The target was the Tol-pal system-associated acyl-CoA thioesterase from Alphaproteobacteria.

Target sequence: MTDTSTPETGRFENKILSLPVRVYYEDTDFSGVVYHANYLKFFERGRTEYLRAMGMRHSELAAGDDPGAFVVARMELDFKRPARIDDALLIETRISKMRGPRVFFDQRALRGEELICAASVMVVAISMDGRPRRLSAEDAARWQAHIIDPDS

Starting minibinder sequence: GFIYIIKYRGIEARLEYDPLKPDLKSNIPKKATEEHRKVFLELLEVAMKMSRERWEEILKRAQ

Computed backbone of the complex, before any changes:
Amino acid sequence: MTDTSTPETGRFENKILSLPVRVYYEDTDFSGVVYHANYLKFFERGRTEYLRAMGMRHSELAAGDDPGAFVVARMELDFKRPARIDDALLIETRISKMRGPRVFFDQRALRGEELICAASVMVVAISMDGRPRRLSAEDAARWQAHIIDPDS
Amino acid sequence: GFIYIIKYRGIEARLEYDPLKPDLKSNIPKKATEEHRKVFLELLEVAMKMSRERWEEILKRAQ
Repeated sequence: MTDTSTPETGRFENKILSLPVRVYYEDTDFSGVVYHANYLKFFERGRTEYLRAMGMRHSELAAGDDPGAFVVARMELDFKRPARIDDALLIETRISKMRGPRVFFDQRALRGEELICAASVMVVAISMDGRPRRLSAEDAARWQAHIIDPDS
Repeated sequence: GFIYIIKYRGIEARLEYDPLKPDLKSNIPKKATEEHRKVFLELLEVAMKMSRERWEEILKRAQ
């Protein structure tokens, strides 16, 4: 029996967050195929769990003396294969680069070794008035430390 | 604006959305089928809803 007192947060290993997701009927159309738009939600959960693995929470970032948030500004999606009711998907999330207030994620939805959907996502750090905001040196260093070395 | 580039069944669409303006820009190839368009439009609708809900949450906390 899995531990039901804690929500599923995934496994964080080698700078990659892997979040298991079971496809339920609520995720599918009449034919039992996952609505393509639901991958947006699976990927958002993956990015949120990545933040948490780094010791950060959306609610805490929005509070405090210099509140801010991250918002999606660009997303590229490549739908390779359909997923269906009862499939077990693994949502993988990694940070590929960082440029000023912009953080870039590479994400994948896998069924076993089969690639279902790939995503490249750019999020932007903003102040609560909606303008792009530089990360502090400390926050920037935390994000930078999690970028996967392109030579590895 | 927010940019979505979607590849589905050999067709790539570019969709631009700005939550502060009513304007929507799309570049969907003419060869796209009705099934392609359904997928692109449903995805855009959800993406816009998620963006609007996110901004509403941010503005509430700014108050």

All structures and binding effects described here were computed rather than measured, and may be mistaken.

The first mutant carried Y8S, in the binder's first strand, where Tyr8 lay against the target's His36 and Phe79. It ranked far worse than the starting design, which remained the baseline. Serine only grazed Phe79 and did not reach His36, suggesting that it was too small to cover this aromatic patch.

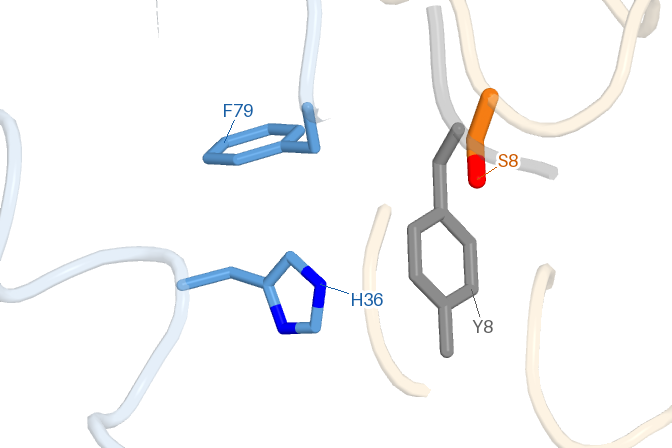
Y8S with the target's His36 and Phe79, showing the old side chain in gray, the new one in orange and target residues in blue. Each close-up shows one of several predicted models, with close polar atoms joined by dashes; the text counts only contacts that most of the models share.

The next mutant combined I3Q and V39Q. Ile3, in the first strand, formed backbone hydrogen bonds with the target's Ala73 and Met75 and leaned on its Arg74, while Val39, in the binder's helix, touched the target's His36. The pair brought a large predicted loss and was dropped. Gln3 kept the backbone bonds and hydrogen-bonded to Arg74, but Gln39 scarcely met His36. Trading nonpolar packing for flexible polar groups may have been costly, though neither mutation was tested alone.

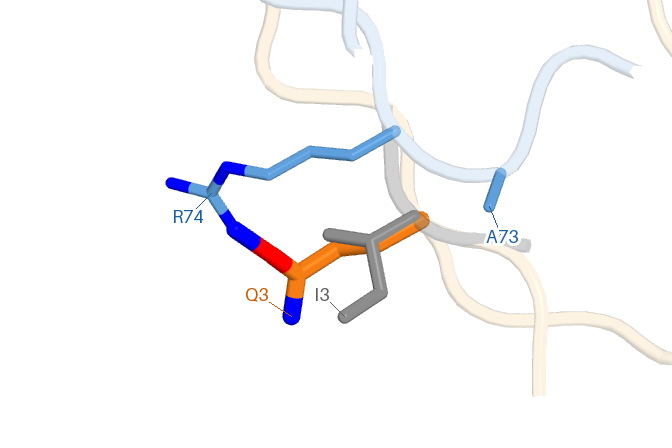
I3Q with the target's Ala73 and Arg74.

I5V and R61G shortened two binder side chains. Ile5 paired through its backbone with the target's Met75 and Leu77 and touched Glu76; Arg61, near the end of the helix, rested on the target's Ala62 and Met128. The ranking hardly moved, and the baseline stood. Valine preserved the strand contacts, whereas glycine made only glancing contact with Met128, so the arginine's packing appeared dispensable.

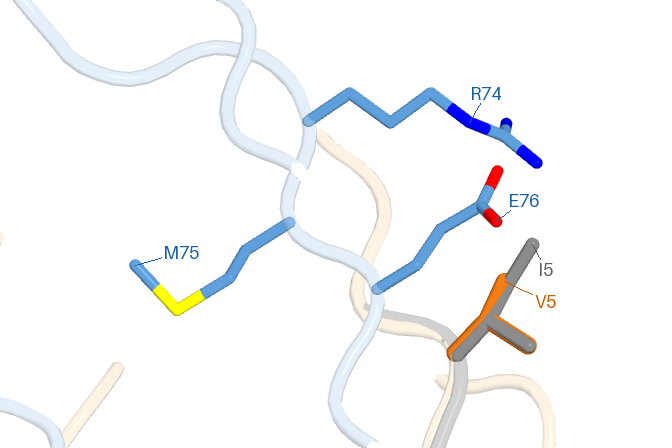
I5V beside the target's Arg74, Met75 and Glu76.

K7N replaced a first-strand lysine that touched the target's Asp78 and made backbone hydrogen bonds with its Leu77 and Phe79. This mutant ranked level with the baseline and was not kept. Asparagine retained those contacts, as expected where pairing depends mainly on the backbone.

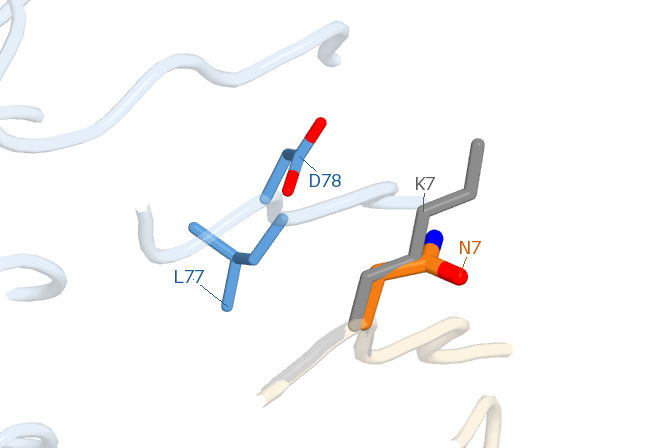
K7N next to the target's Leu77 and Asp78.

L43R altered the helix where Leu43 nestled among the target's Ala37, Leu40, Leu77 and Phe79. It underperformed severely in silico and was discarded. No reliable bound arrangement emerged, so the arginine's contacts were unknown. A long, charged side chain was probably hard to accommodate among these nonpolar residues.

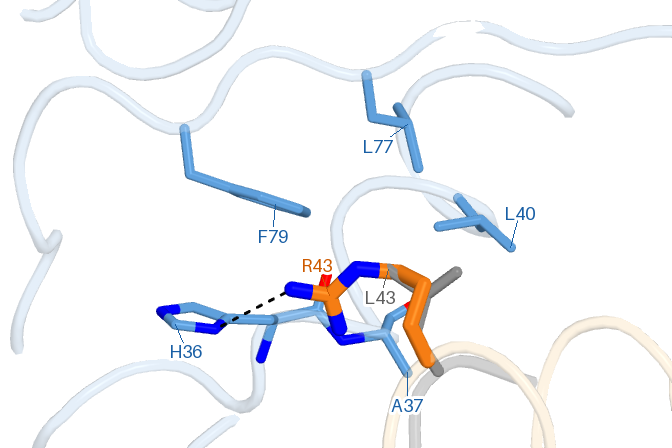
L43R with the target's His36, Ala37, Leu40, Leu77 and Phe79.

V39H placed a ring where the binder's Val39 touched the target's His36. The result was a large predicted loss, and valine stayed. His39 hydrogen-bonded to His36 and packed against both it and the target's Phe79, but the binder's distant Arg61 lost its contacts. The extra bulk may have disturbed the seating of the helix, which would also fit the earlier glutamine mutant.

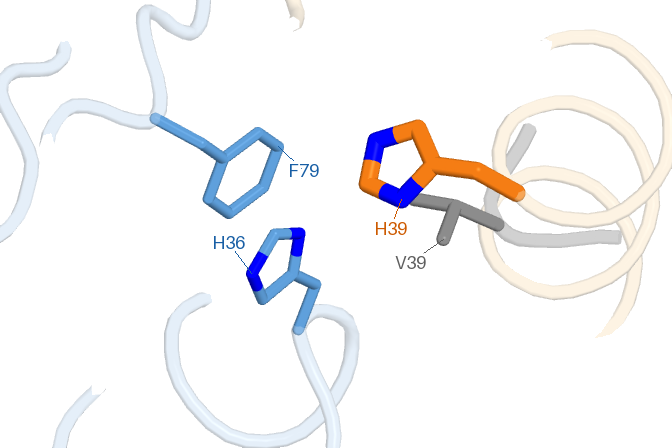
V39H alongside the target's His36 and Phe79.

L43V trimmed the helix leucine that contacted the target's Ala37, Leu40, Leu77 and Phe79. It outperformed the starting design in silico and became the baseline. Val43 packed against the target's His36 and Phe79, and the neighboring binder residue Glu42 gained hydrogen bonds to the backbone of His36 and Ala37, as well as packing on Ala37. A smaller side chain that was still nonpolar probably let the helix settle more snugly.

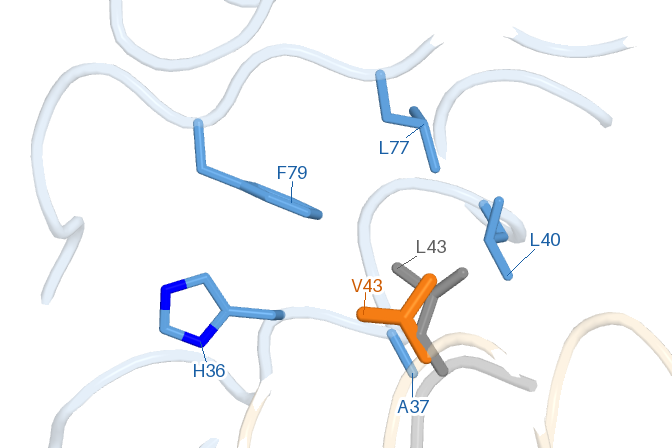
L43V among the target's His36, Ala37, Leu40, Leu77 and Phe79.

F2I changed the start of the first strand, where Phe2 rested on the target's Ala73. The mutant ranked better and was carried forward. Ile2 kept that contact, and the binder's Tyr4 now reached the target's Leu77. A side chain less bulky than phenylalanine may have eased the fit between the strands.

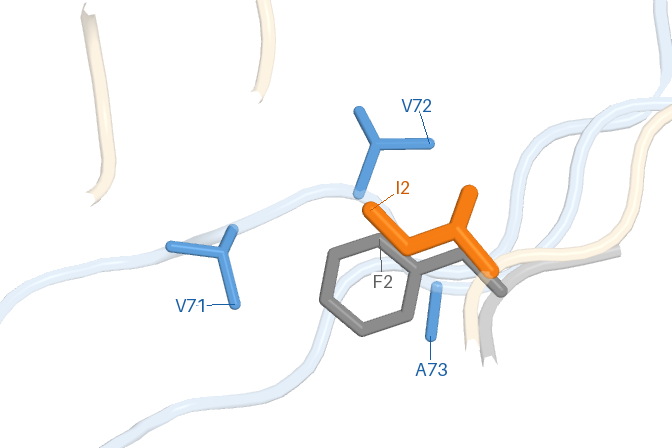
F2I near the target's Val71, Val72 and Ala73.

S51A removed a hydroxyl from a helix residue with no lasting target contact. There was no clear predicted change, and serine was retained. Alanine likewise stayed off the target, which probably accounted for the indifference, although the binder's Tyr4 and Val39 lost contact with the target's Leu77 and Phe79, respectively.

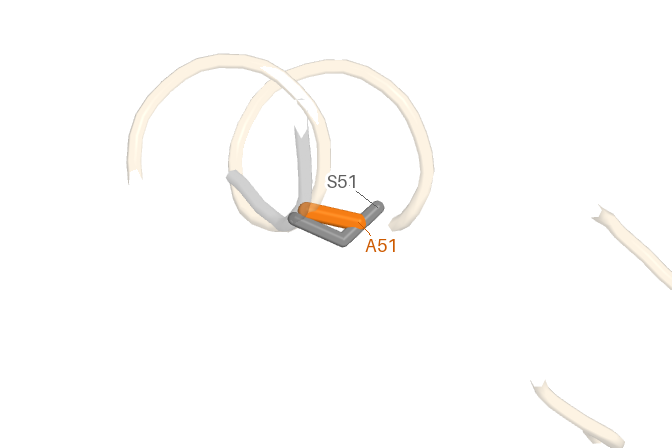
S51A, with no target residue close enough to be drawn.

W55V replaced the helix tryptophan that, in this baseline, spanned the target's Val71, Ile126 and Gly130. It underperformed in silico and was set aside. Valine made no persistent contact with the target. Its short, beta-branched side chain is also a relatively poor helix former, which may have contributed.

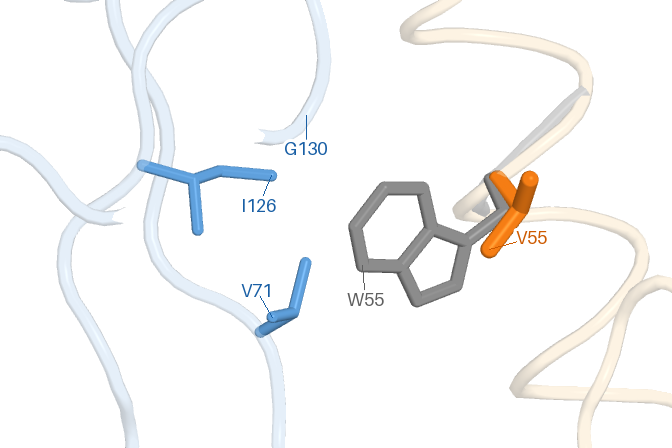
W55V with the target's Val71, Ile126 and Gly130.

L15F and P22G came together, in the binder's second and third strands, where neither original residue consistently touched the target. They gave a predicted gain, and both entered the baseline. The new residues also lay off the interface, yet the binder's Lys7 acquired a salt bridge to the target's Glu76. Some packing disappeared, including that of the binder's Tyr8 on the target's Phe79. An adjustment of the binder's fold was plausible, but neither mutation could be credited separately.

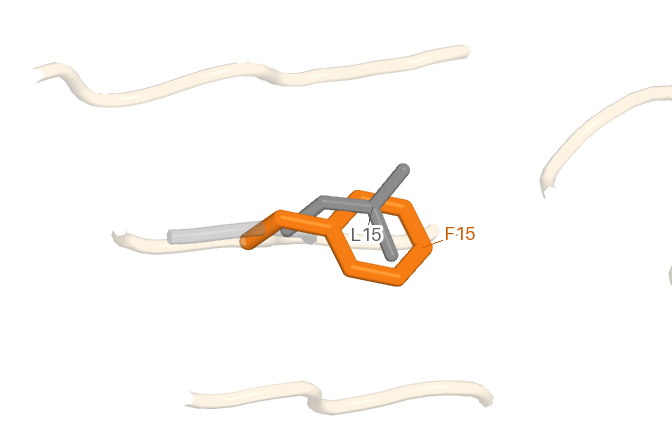
L15F, with no target residue near enough to appear.

K7N was then paired with R54K. Besides its strand contacts, Lys7 now held the salt bridge to the target's Glu76, while Arg54 in the helix hydrogen-bonded to the backbone of the target's Phe70. The mutant ranked about the same and was not adopted. Asn7 lost the salt bridge but kept the strand pairing and added a hydrogen bond to the backbone of the target's Leu77. Lys54 lay against the target's Val71 instead of bonding to Phe70. The lost interactions were apparently minor, or offset by the new ones.

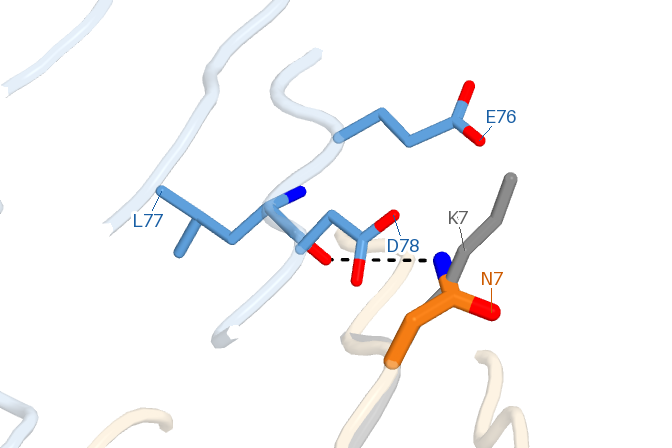
K7N beside the target's Glu76, Leu77 and Asp78.

W55M put a flexible chain in place of the binder ring that covered the target's Val71, Ile126 and Gly130. It matched the baseline in silico, and tryptophan stayed. Like valine, methionine found no stable contact, so contacts did not explain the difference between them. Its greater length or its better suitability for a helix may have mattered.

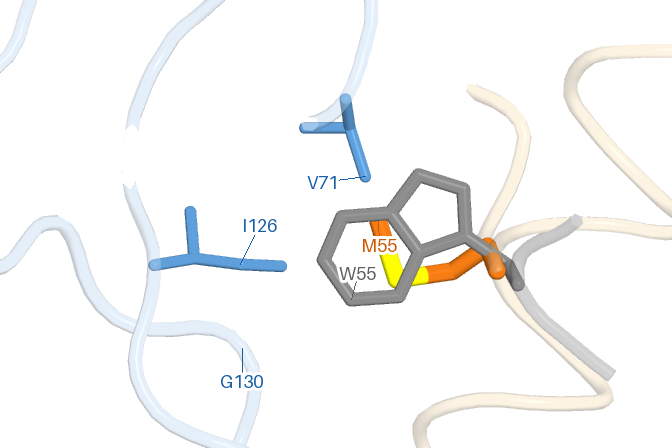
W55M with the target's Val71, Ile126 and Gly130.

I11V shortened a second-strand residue that made no regular contact with the target. The ranking was essentially unchanged, and the mutation was not kept. Valine also stayed off the interface and presumably served the strand much as isoleucine had.

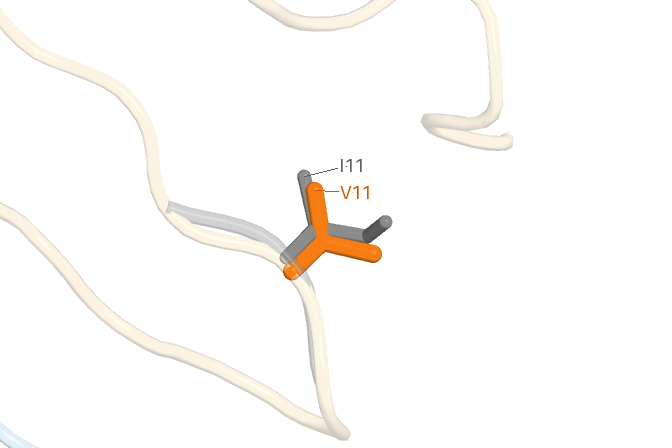
I11V, with no target residue within drawing range.

I5Y enlarged the first-strand residue that touched the target's Glu76 and paired with its Met75 and Leu77. Neither a predicted gain nor a loss followed, so the baseline held. Tyr5 kept these contacts and reached the target's Arg74, but the binder's Ile3 lost Arg74 and its Lys7 lost the Glu76 salt bridge. These changes may have cancelled out.

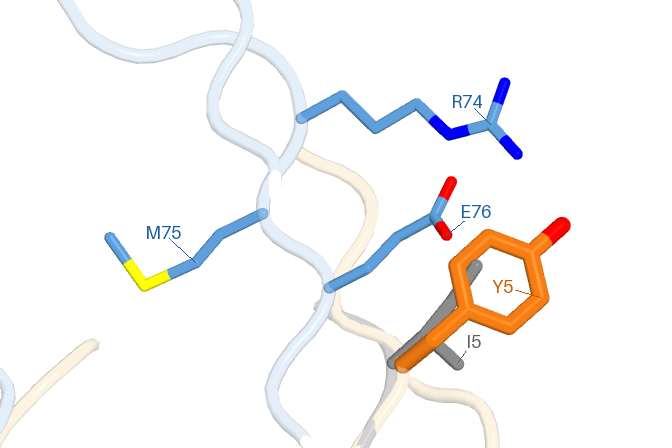
I5Y next to the target's Arg74, Met75 and Glu76.

R61W introduced a large ring where the binder's Arg61 met the target's Ala62 and Met128. It ranked on a par with the baseline and went no further. Tryptophan retained only the Met128 contact. Together with the earlier glycine mutant, this suggested that the position had little side-chain preference.

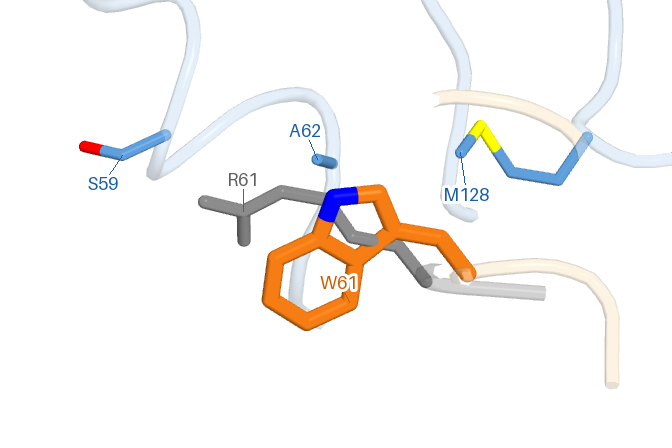
R61W near the target's Ser59, Ala62 and Met128.

I2N and V39S made two binder positions polar: Ile2, which touched the target's Ala73, and Val39, which touched its His36. The mutant performed like the baseline in silico and was not retained. Asn2 still packed against Ala73, and Ser39 hydrogen-bonded to His36. Size therefore seemed more important than polarity at both sites, although the mutations were coupled and the baseline had changed since the earlier tests of position 39.

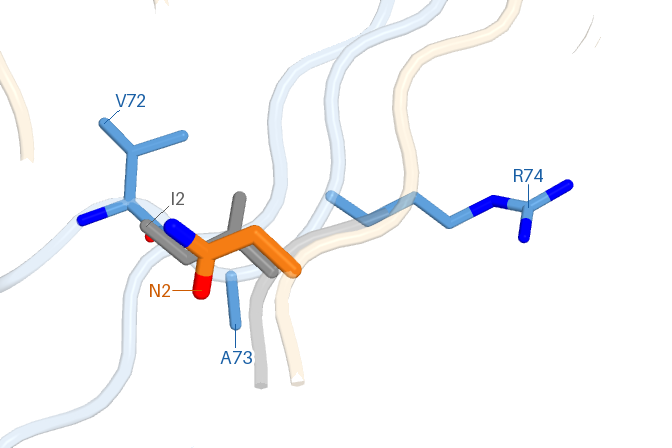
I2N alongside the target's Val72, Ala73 and Arg74.

The best design of the series carried F2I, L15F, P22G and L43V. It ranked far better than the start, and its interface was predicted with confidence.

Final sequence: GIIYIIKYRGIEARFEYDPLKGDLKSNIPKKATEEHRKVFLEVLEVAMKMSRERWEEILKRAQ

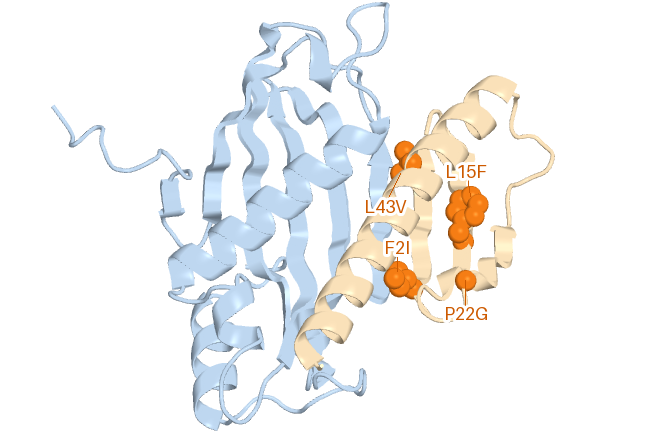
The whole final complex, with the target in pale blue, the binder in pale orange and side chains that differ from the start as orange spheres.

For this target, the predictions favored a binder strand paired through the backbone of residues 3, 5 and 7 with the target's Ala73, Met75, Leu77 and Phe79. Side chains at binder positions 5 and 7 could vary. Position 2 did better with isoleucine than with bulky phenylalanine, and position 8, beside the target's His36, did far better with tyrosine than with serine.

Along the binder's helix, the predictions favored a small residue at 39 and a compact nonpolar one at 43, facing the target's His36, Leu40 and Phe79, with the binder's Glu42 bonded to the nearby target backbone. Binder residues Val46, Met50 and Ile58 continued the nonpolar face but were never varied. Position 55 accepted tryptophan or methionine, position 61 was permissive, and Phe15 with Gly22 was favored as a pair away from the interface. The changes to avoid, by these predictions, were shrinking Tyr8 to serine, placing a larger polar side chain at 39, putting arginine at 43 and substituting valine at 55.